The target is beta-toxin Cl13.

Target sequence: KEGYLVDYHTGCKYTCAKLGDNDYCVRECRLRYYQSAHGYCYAFACWCTHLYEQAVVWPLPNKRCKGK

Starting antibody Fv, with heavy chain (HC) and light chain (LC) each numbered sequentially: VH: QVQLVQSGAEVKKPGSSVKVSCKASGGTFRYIAISWVRQAPGQGLEWMGGIFQLLGTINYAQKFQGRVTITADESTSTAYMELSSLRSEDTAVYYCARPIGERHQVFDIWGQGTMVTVSS VL: DIQMTQSPSTLSASVGDRVTITCRASRDINEYLAWYQQKPGKAPKLLIYLADYLKSGVPSRFSGSGSGTEFTLTISSLQPDDFATYYCQQFIADTPATFGGGTKVEIK

A model of the two together, with the target as the first chain:
Amino acid sequence: KEGYLVDYHTGCKYTCAKLGDNDYCVRECRLRYYQSAHGYCYAFACWCTHLYEQAVVWPLPNKRCKGK
Amino acid sequence: QVQLVQSGAEVKKPGSSVKVSCKASGGTFRYIAISWVRQAPGQGLEWMGGIFQLLGTINYAQKFQGRVTITADESTSTAYMELSSLRSEDTAVYYCARPIGERHQVFDIWGQGTMVTVSS
Amino acid sequence: DIQMTQSPSTLSASVGDRVTITCRASRDINEYLAWYQQKPGKAPKLLIYLADYLKSGVPSRFSGSGSGTEFTLTISSLQPDDFATYYCQQFIADTPATFGGGTKVEIK
């Protein structure tokens, strides 16, 4: 499974400063989903890969990002 | 801005049970995982177990297996920890805390703590 | 369970001192280690996770290092607000969280 890293509090994606900047996104994906997870910056937000099937990714079922 | 507010201090007799509440606010309760950590006076920290309703998971530390029950009530946004067959060694401050991750226990938000005193 | 051994148990220091606290895991935990600060009567506060990643809002005088089984927390120049007890904690997925015994940093 893969998807955008989501903030459970806000429902928003985790933004990143550069396309393909992996260091920040790798750390955040591994913090959320553990060491098998990988990540990179995709369309200015952290995209996580190698996730287990039940991993929660953006968008949340009942929580909208306040910026929309 | 997630906040965890716990129930007040309790004094209990050996052999009885205690049920501590942890009310979550500032977020959607289903997405707020809750773990329980205790600290005996002058001692370190001990994880007891946790619940994450979104993932359908409840985990207990083996030391407390059979004595601890962790539940959640989504209608009141409240998690509960019940510890049975209390002994004097169970005298501690009991914290609820929110883990950051889905499958591991590192805590960025803590309740204020609930003192439970077990004495004859 | 993964046992965490923390040293020293107590440390006396003055404002401005460099303070180093060590934490040793009973087996390889990769980088899955956190550091907490706790003041009397208060809940622990997360300082560092993933061994060296400083939580937002934590002063830059705090730093962490290590991987595998041996980890350190360093305070580069101790401040009055830093007199507290510090705990390490492993957070390997699907394991019970376990904490070090704590290091009390006291005024010399």

Nothing here has been tested at the bench, so every structure and every effect on binding is a model's prediction.

The first mutant swaps G to E at HC position 26 and L to Y at LC position 50, and it is predicted to bind far worse than the starting design, which remains the incumbent. HC G26 makes a backbone hydrogen bond to target H9, while LC L50 rests against R27 and L31 on the target's helix. The model cannot place the mutant with confidence, so we have no new contacts to read. Glutamate may disfavor a backbone shape that glycine allows, or tyrosine may crowd the helix.

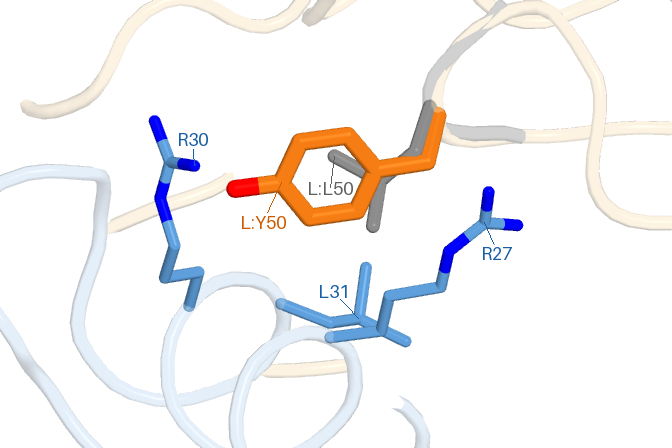
L to Y at LC position 50, overlaid on the incumbent's pose near target R27, R30 and L31, with the old side chain gray, the new one orange and target residues blue. The close-ups each come from a single predicted structure, whose polar contacts are dashed; the description keeps to bonds found in a majority of the models.

Now take G to N at HC position 101 with I to L at LC position 92. This pair is predicted to be very harmful. HC G101, in CDR-H3, only grazes target L31 and R32, and LC I92 has no lasting contact, yet the mutant has no reliable pose. Perhaps the loop needs glycine's small size or flexibility, though the LC swap could also contribute.

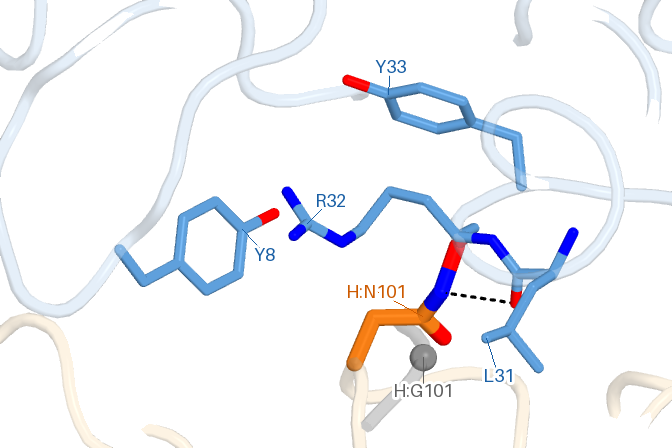
G to N at HC position 101, with target Y8, L31, R32 and Y33.

Next come two neighbors in CDR-L3, F to L at LC position 91 and I to E at LC position 92. The mutant is a poorer predicted binder. In the incumbent, the ring of LC F91 lies against target L31, a good nonpolar match. Leucine offers less surface, and glutamate puts a charge next door. Either might explain the loss, but the new pose is too uncertain to tell.

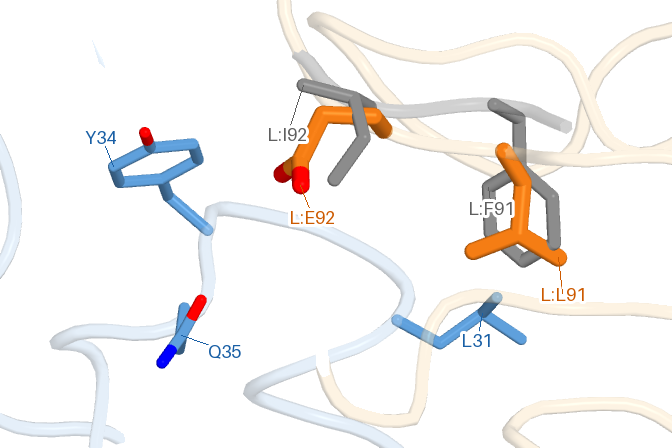
F to L at LC position 91 and I to E at LC position 92, with target L31, Y34 and Q35.

With I to V at HC position 100 and G to M at HC position 101, the model makes binding much less likely. HC I100 also leans on target L31, and valine is a carbon shorter. Methionine, meanwhile, adds a long side chain where there was none. No dependable pose emerges, and that added bulk is a plausible cause.

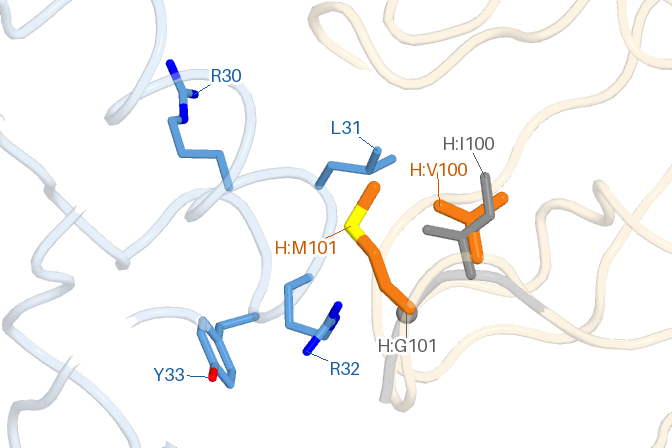
I to V at HC position 100 and G to M at HC position 101, overlaid on the incumbent's pose beside target R30, L31, R32 and Y33.

What about I to W at HC position 100, together with H to I at HC position 104? Predicted binding is far worse. Both original residues touch target L31, and HC H104 also hydrogen-bonds to its backbone. An isoleucine side chain cannot make that bond, and tryptophan may be too large for a spot that several residues share. These are inferences, since the model settles on no clear arrangement.

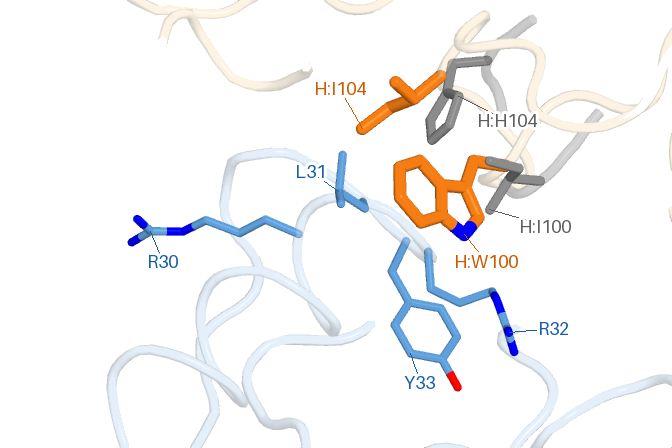
I to W at HC position 100 and H to I at HC position 104, with target R30, L31, R32 and Y33.

The next mutant carries Y to D at LC position 32 and Y to R at LC position 53, and it is predicted to bind worse. LC Y32 lies against target Q35 and hydrogen-bonds to its backbone, while LC Y53 lies against target R27. The mutant's own pose is uncertain, but it gives up both aromatic faces, and the new arginine could be repelled by the target's.

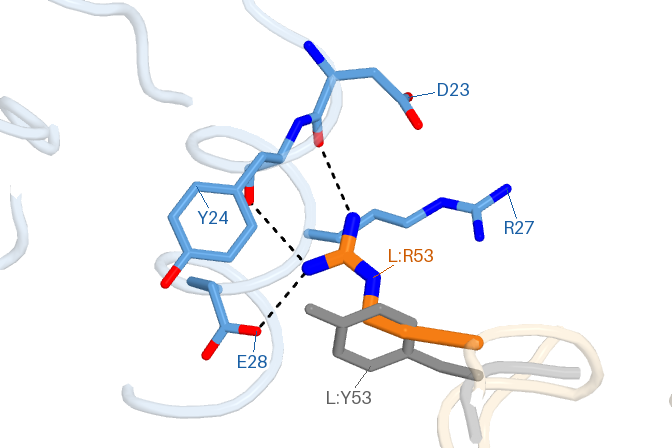
Y to R at LC position 53, with target D23, Y24, R27 and E28.

Consider H to N at HC position 104 and V to L at HC position 106. Together they are predicted to be helpful, and this mutant becomes the incumbent. Asparagine gives up histidine's packing against target L31 but keeps the hydrogen bond to its backbone, a job well suited to an amide. At HC 106, leucine reaches far enough to press on L31, which valine only brushed. Farther off, HC L54 picks up a contact with target Y8. The two swaps seem to redistribute the work around L31, and we cannot credit either alone.

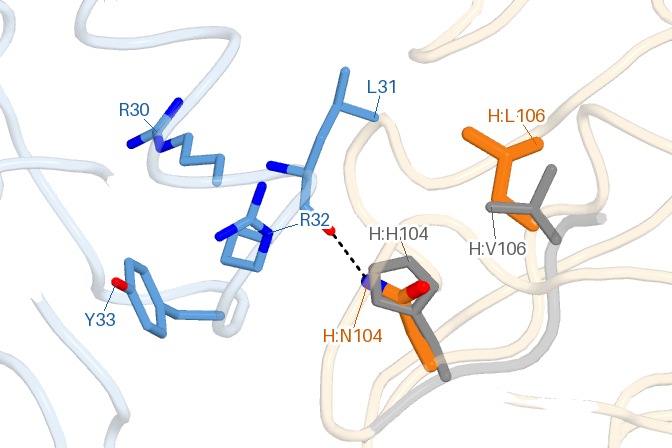
H to N at HC position 104 and V to L at HC position 106, with target R30, L31, R32 and Y33.

On that background we have Y to H at LC position 53 and I to V at LC position 92. The pair is predicted to be harmless, ranking about level, so the incumbent stays. Histidine lies against target R27 as tyrosine does, suggesting that a smaller ring can serve. LC I92 now touches target Q35, and valine nearly loses that contact at no evident net cost.

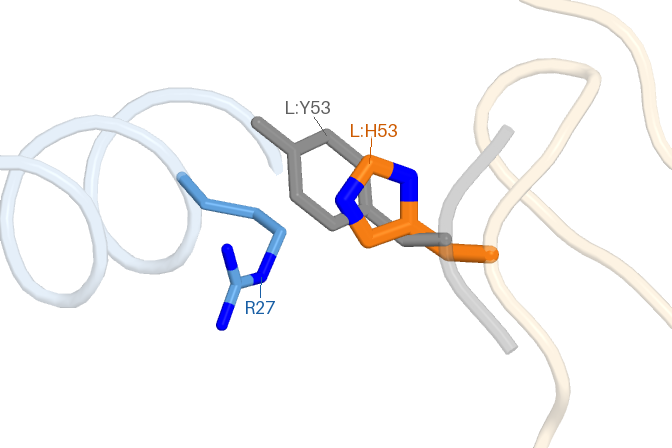
Y to H at LC position 53, with target R27.

Then comes Y to K at HC position 31 with L to D at LC position 50, a far poorer predicted binder. HC Y31 sits against target L60 and K63 and hydrogen-bonds to the backbone of N62. Lysine would replace that ring with a positive charge near another lysine. Aspartate at LC 50 might seem a natural partner for target R27, but it removes the nonpolar surface that also meets L31. The model finds no convincing pose to separate these explanations.

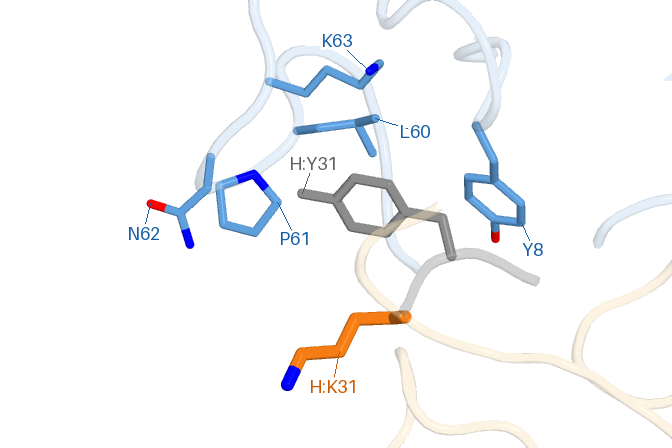
Y to K at HC position 31, overlaid on the incumbent's pose with target Y8, L60, P61, N62 and K63.

In CDR-L1, we turn to N to S at LC position 30 and Y to W at LC position 32. This mutant is predicted to bind better and takes over as the incumbent. LC N30, which hydrogen-bonds to target Q35 in the starting design, has no stable contact by this stage, and neither does serine. Tryptophan keeps tyrosine's contact with Q35 and extends to target R30 and L31. Its broader ring is the likely explanation, although it is never tried without the serine.

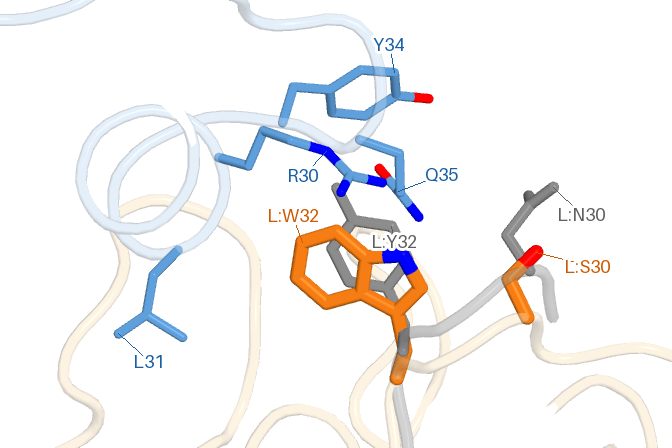
N to S at LC position 30 and Y to W at LC position 32, with target R30, L31, Y34 and Q35.

Swapping G to D at HC position 101 and D to Y at LC position 94 is predicted to be very harmful. The glycine just skims target L31 and R32, and LC D94 just skims target Y34. Those faint contacts do not explain why the pose becomes unreliable. Whatever attraction aspartate might have for R32, the result again fits a need for glycine at HC 101.

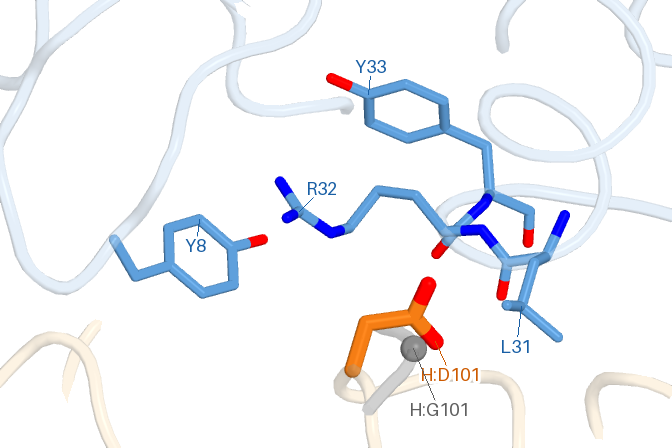
G to D at HC position 101, overlaid on the incumbent's pose with target Y8, L31, R32 and Y33.

Now we pair F to I at HC position 29 with K to Q at LC position 55. By the model, this mutant is more likely to bind, and it is the new incumbent. Neither position holds a contact with the target, before or after. Elsewhere, HC V2 comes to rest on target H9 and HC I100 gains a backbone hydrogen bond to target R32, while HC T28 loses its hydrogen bond to target K63. A small shift in the loops could be responsible, but the contacts give no direct explanation.

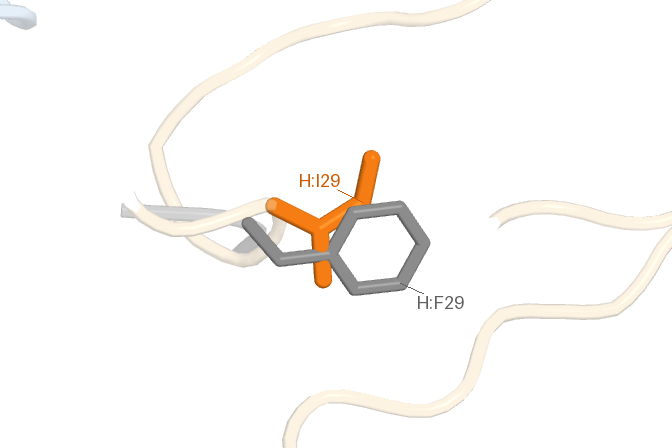
F to I at HC position 29, with no target residue close enough to be drawn.

Another mutant combines G to L at HC position 101 with L to G at HC position 106, and predicted binding falls sharply. In the incumbent, both residues now make only glancing contact with target L31, and the glycine with R32 as well. The model offers no trustworthy pose. Adding bulk at one point in CDR-H3 and stripping it from another may change the shape of the loop.

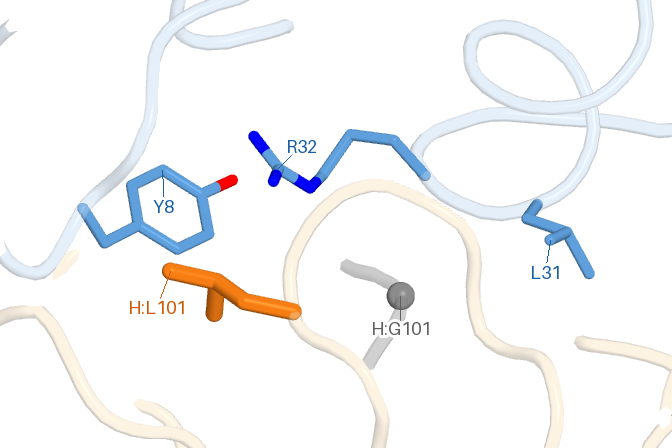
G to L at HC position 101, overlaid on the incumbent's pose with target Y8, L31 and R32.

Take G to E at HC position 101 and E to W at HC position 102. Binding is much less likely, by the model. HC E102 hydrogen-bonds to target Y8 and Y52 and to the backbone of V56, lies against Y33, and pairs its own backbone with that of R32. Tryptophan cannot accept hydrogen bonds as a carboxylate does, and a glutamate one position earlier is unlikely to reach the same partners. The pose is unresolved, and losing the glycine may be damaging in itself.

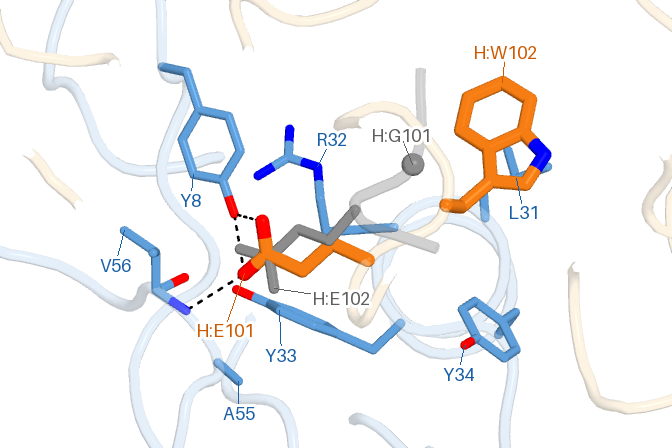
G to E at HC position 101 and E to W at HC position 102, with target Y8, L31, R32, Y33, Y34, A55 and V56.

With L to I at HC position 106 and L to T at LC position 50, we get a far poorer predicted binder. Isoleucine brushes target L31 just as leucine does, but the shorter, more polar threonine loses LC L50's hold on target R27 and L31. HC I100 regains contact with L31, and LC F91 and A93 form backbone hydrogen bonds to target Q35, yet these gains do not compensate. The lost packing at LC 50 is the likelier cause.

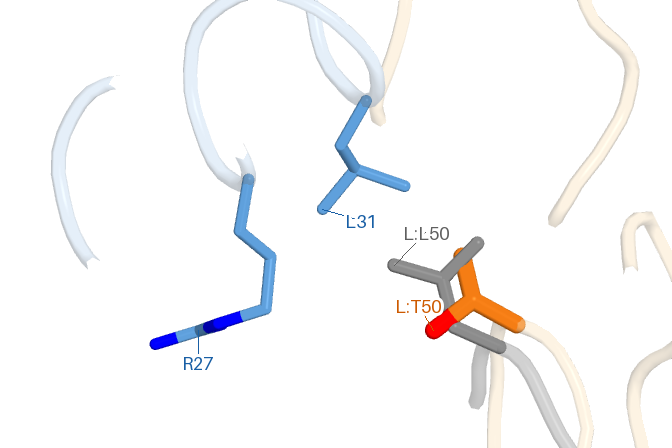
L to T at LC position 50, with target R27 and L31.

The best design overall carries F to I at position 29, H to N at position 104 and V to L at position 106 in the HC. In the LC it carries N to S at position 30, Y to W at position 32 and K to Q at position 55. It is predicted to bind far better than the start, with moderate confidence in the modelled interface.

Final sequence: VH: QVQLVQSGAEVKKPGSSVKVSCKASGGTIRYIAISWVRQAPGQGLEWMGGIFQLLGTINYAQKFQGRVTITADESTSTAYMELSSLRSEDTAVYYCARPIGERNQLFDIWGQGTMVTVSS VL: DIQMTQSPSTLSASVGDRVTITCRASRDISEWLAWYQQKPGKAPKLLIYLADYLQSGVPSRFSGSGSGTEFTLTISSLQPDDFATYYCQQFIADTPATFGGGTKVEIK

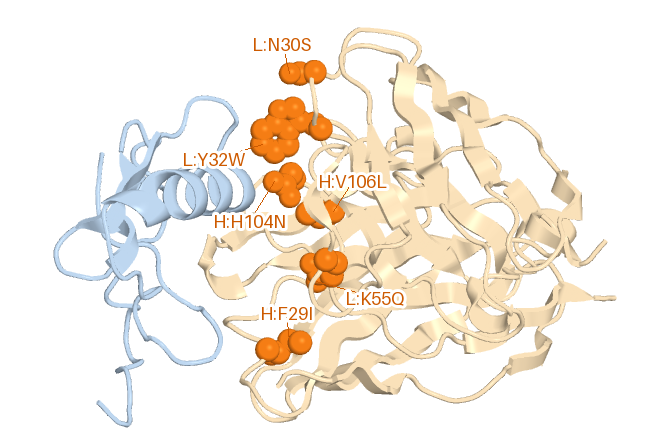
The whole final complex, with the target pale blue, the binder pale orange and side chains that differ from the start as orange spheres.

So what does this target want? The predictions favor nonpolar cover for its helix residue L31, supplied by LC Y49, L50 and F91, and a polar side chain such as HC N104 to bond with that residue's backbone. They favor a broad ring at LC 32 against target R30 and Q35, and a ring at LC 53 against target R27. LC E31 adds a salt bridge to R30, though it is never varied.

On the target's loops, the predictions favor keeping the carboxylate of HC E102 among Y8, Y52 and the V56 backbone, and the ring of HC Y31 against Y8, L60 and K63. HC F52, L54 and L55 add nonpolar cover over the patch formed by target Y8 and V56.

Above all, the predictions argue against replacing HC G101 or LC L50. Every mutant that does so ranks far worse, although each also carries a second swap. They likewise discourage trading an aromatic contact for a charge, even when an opposite charge waits nearby on the target.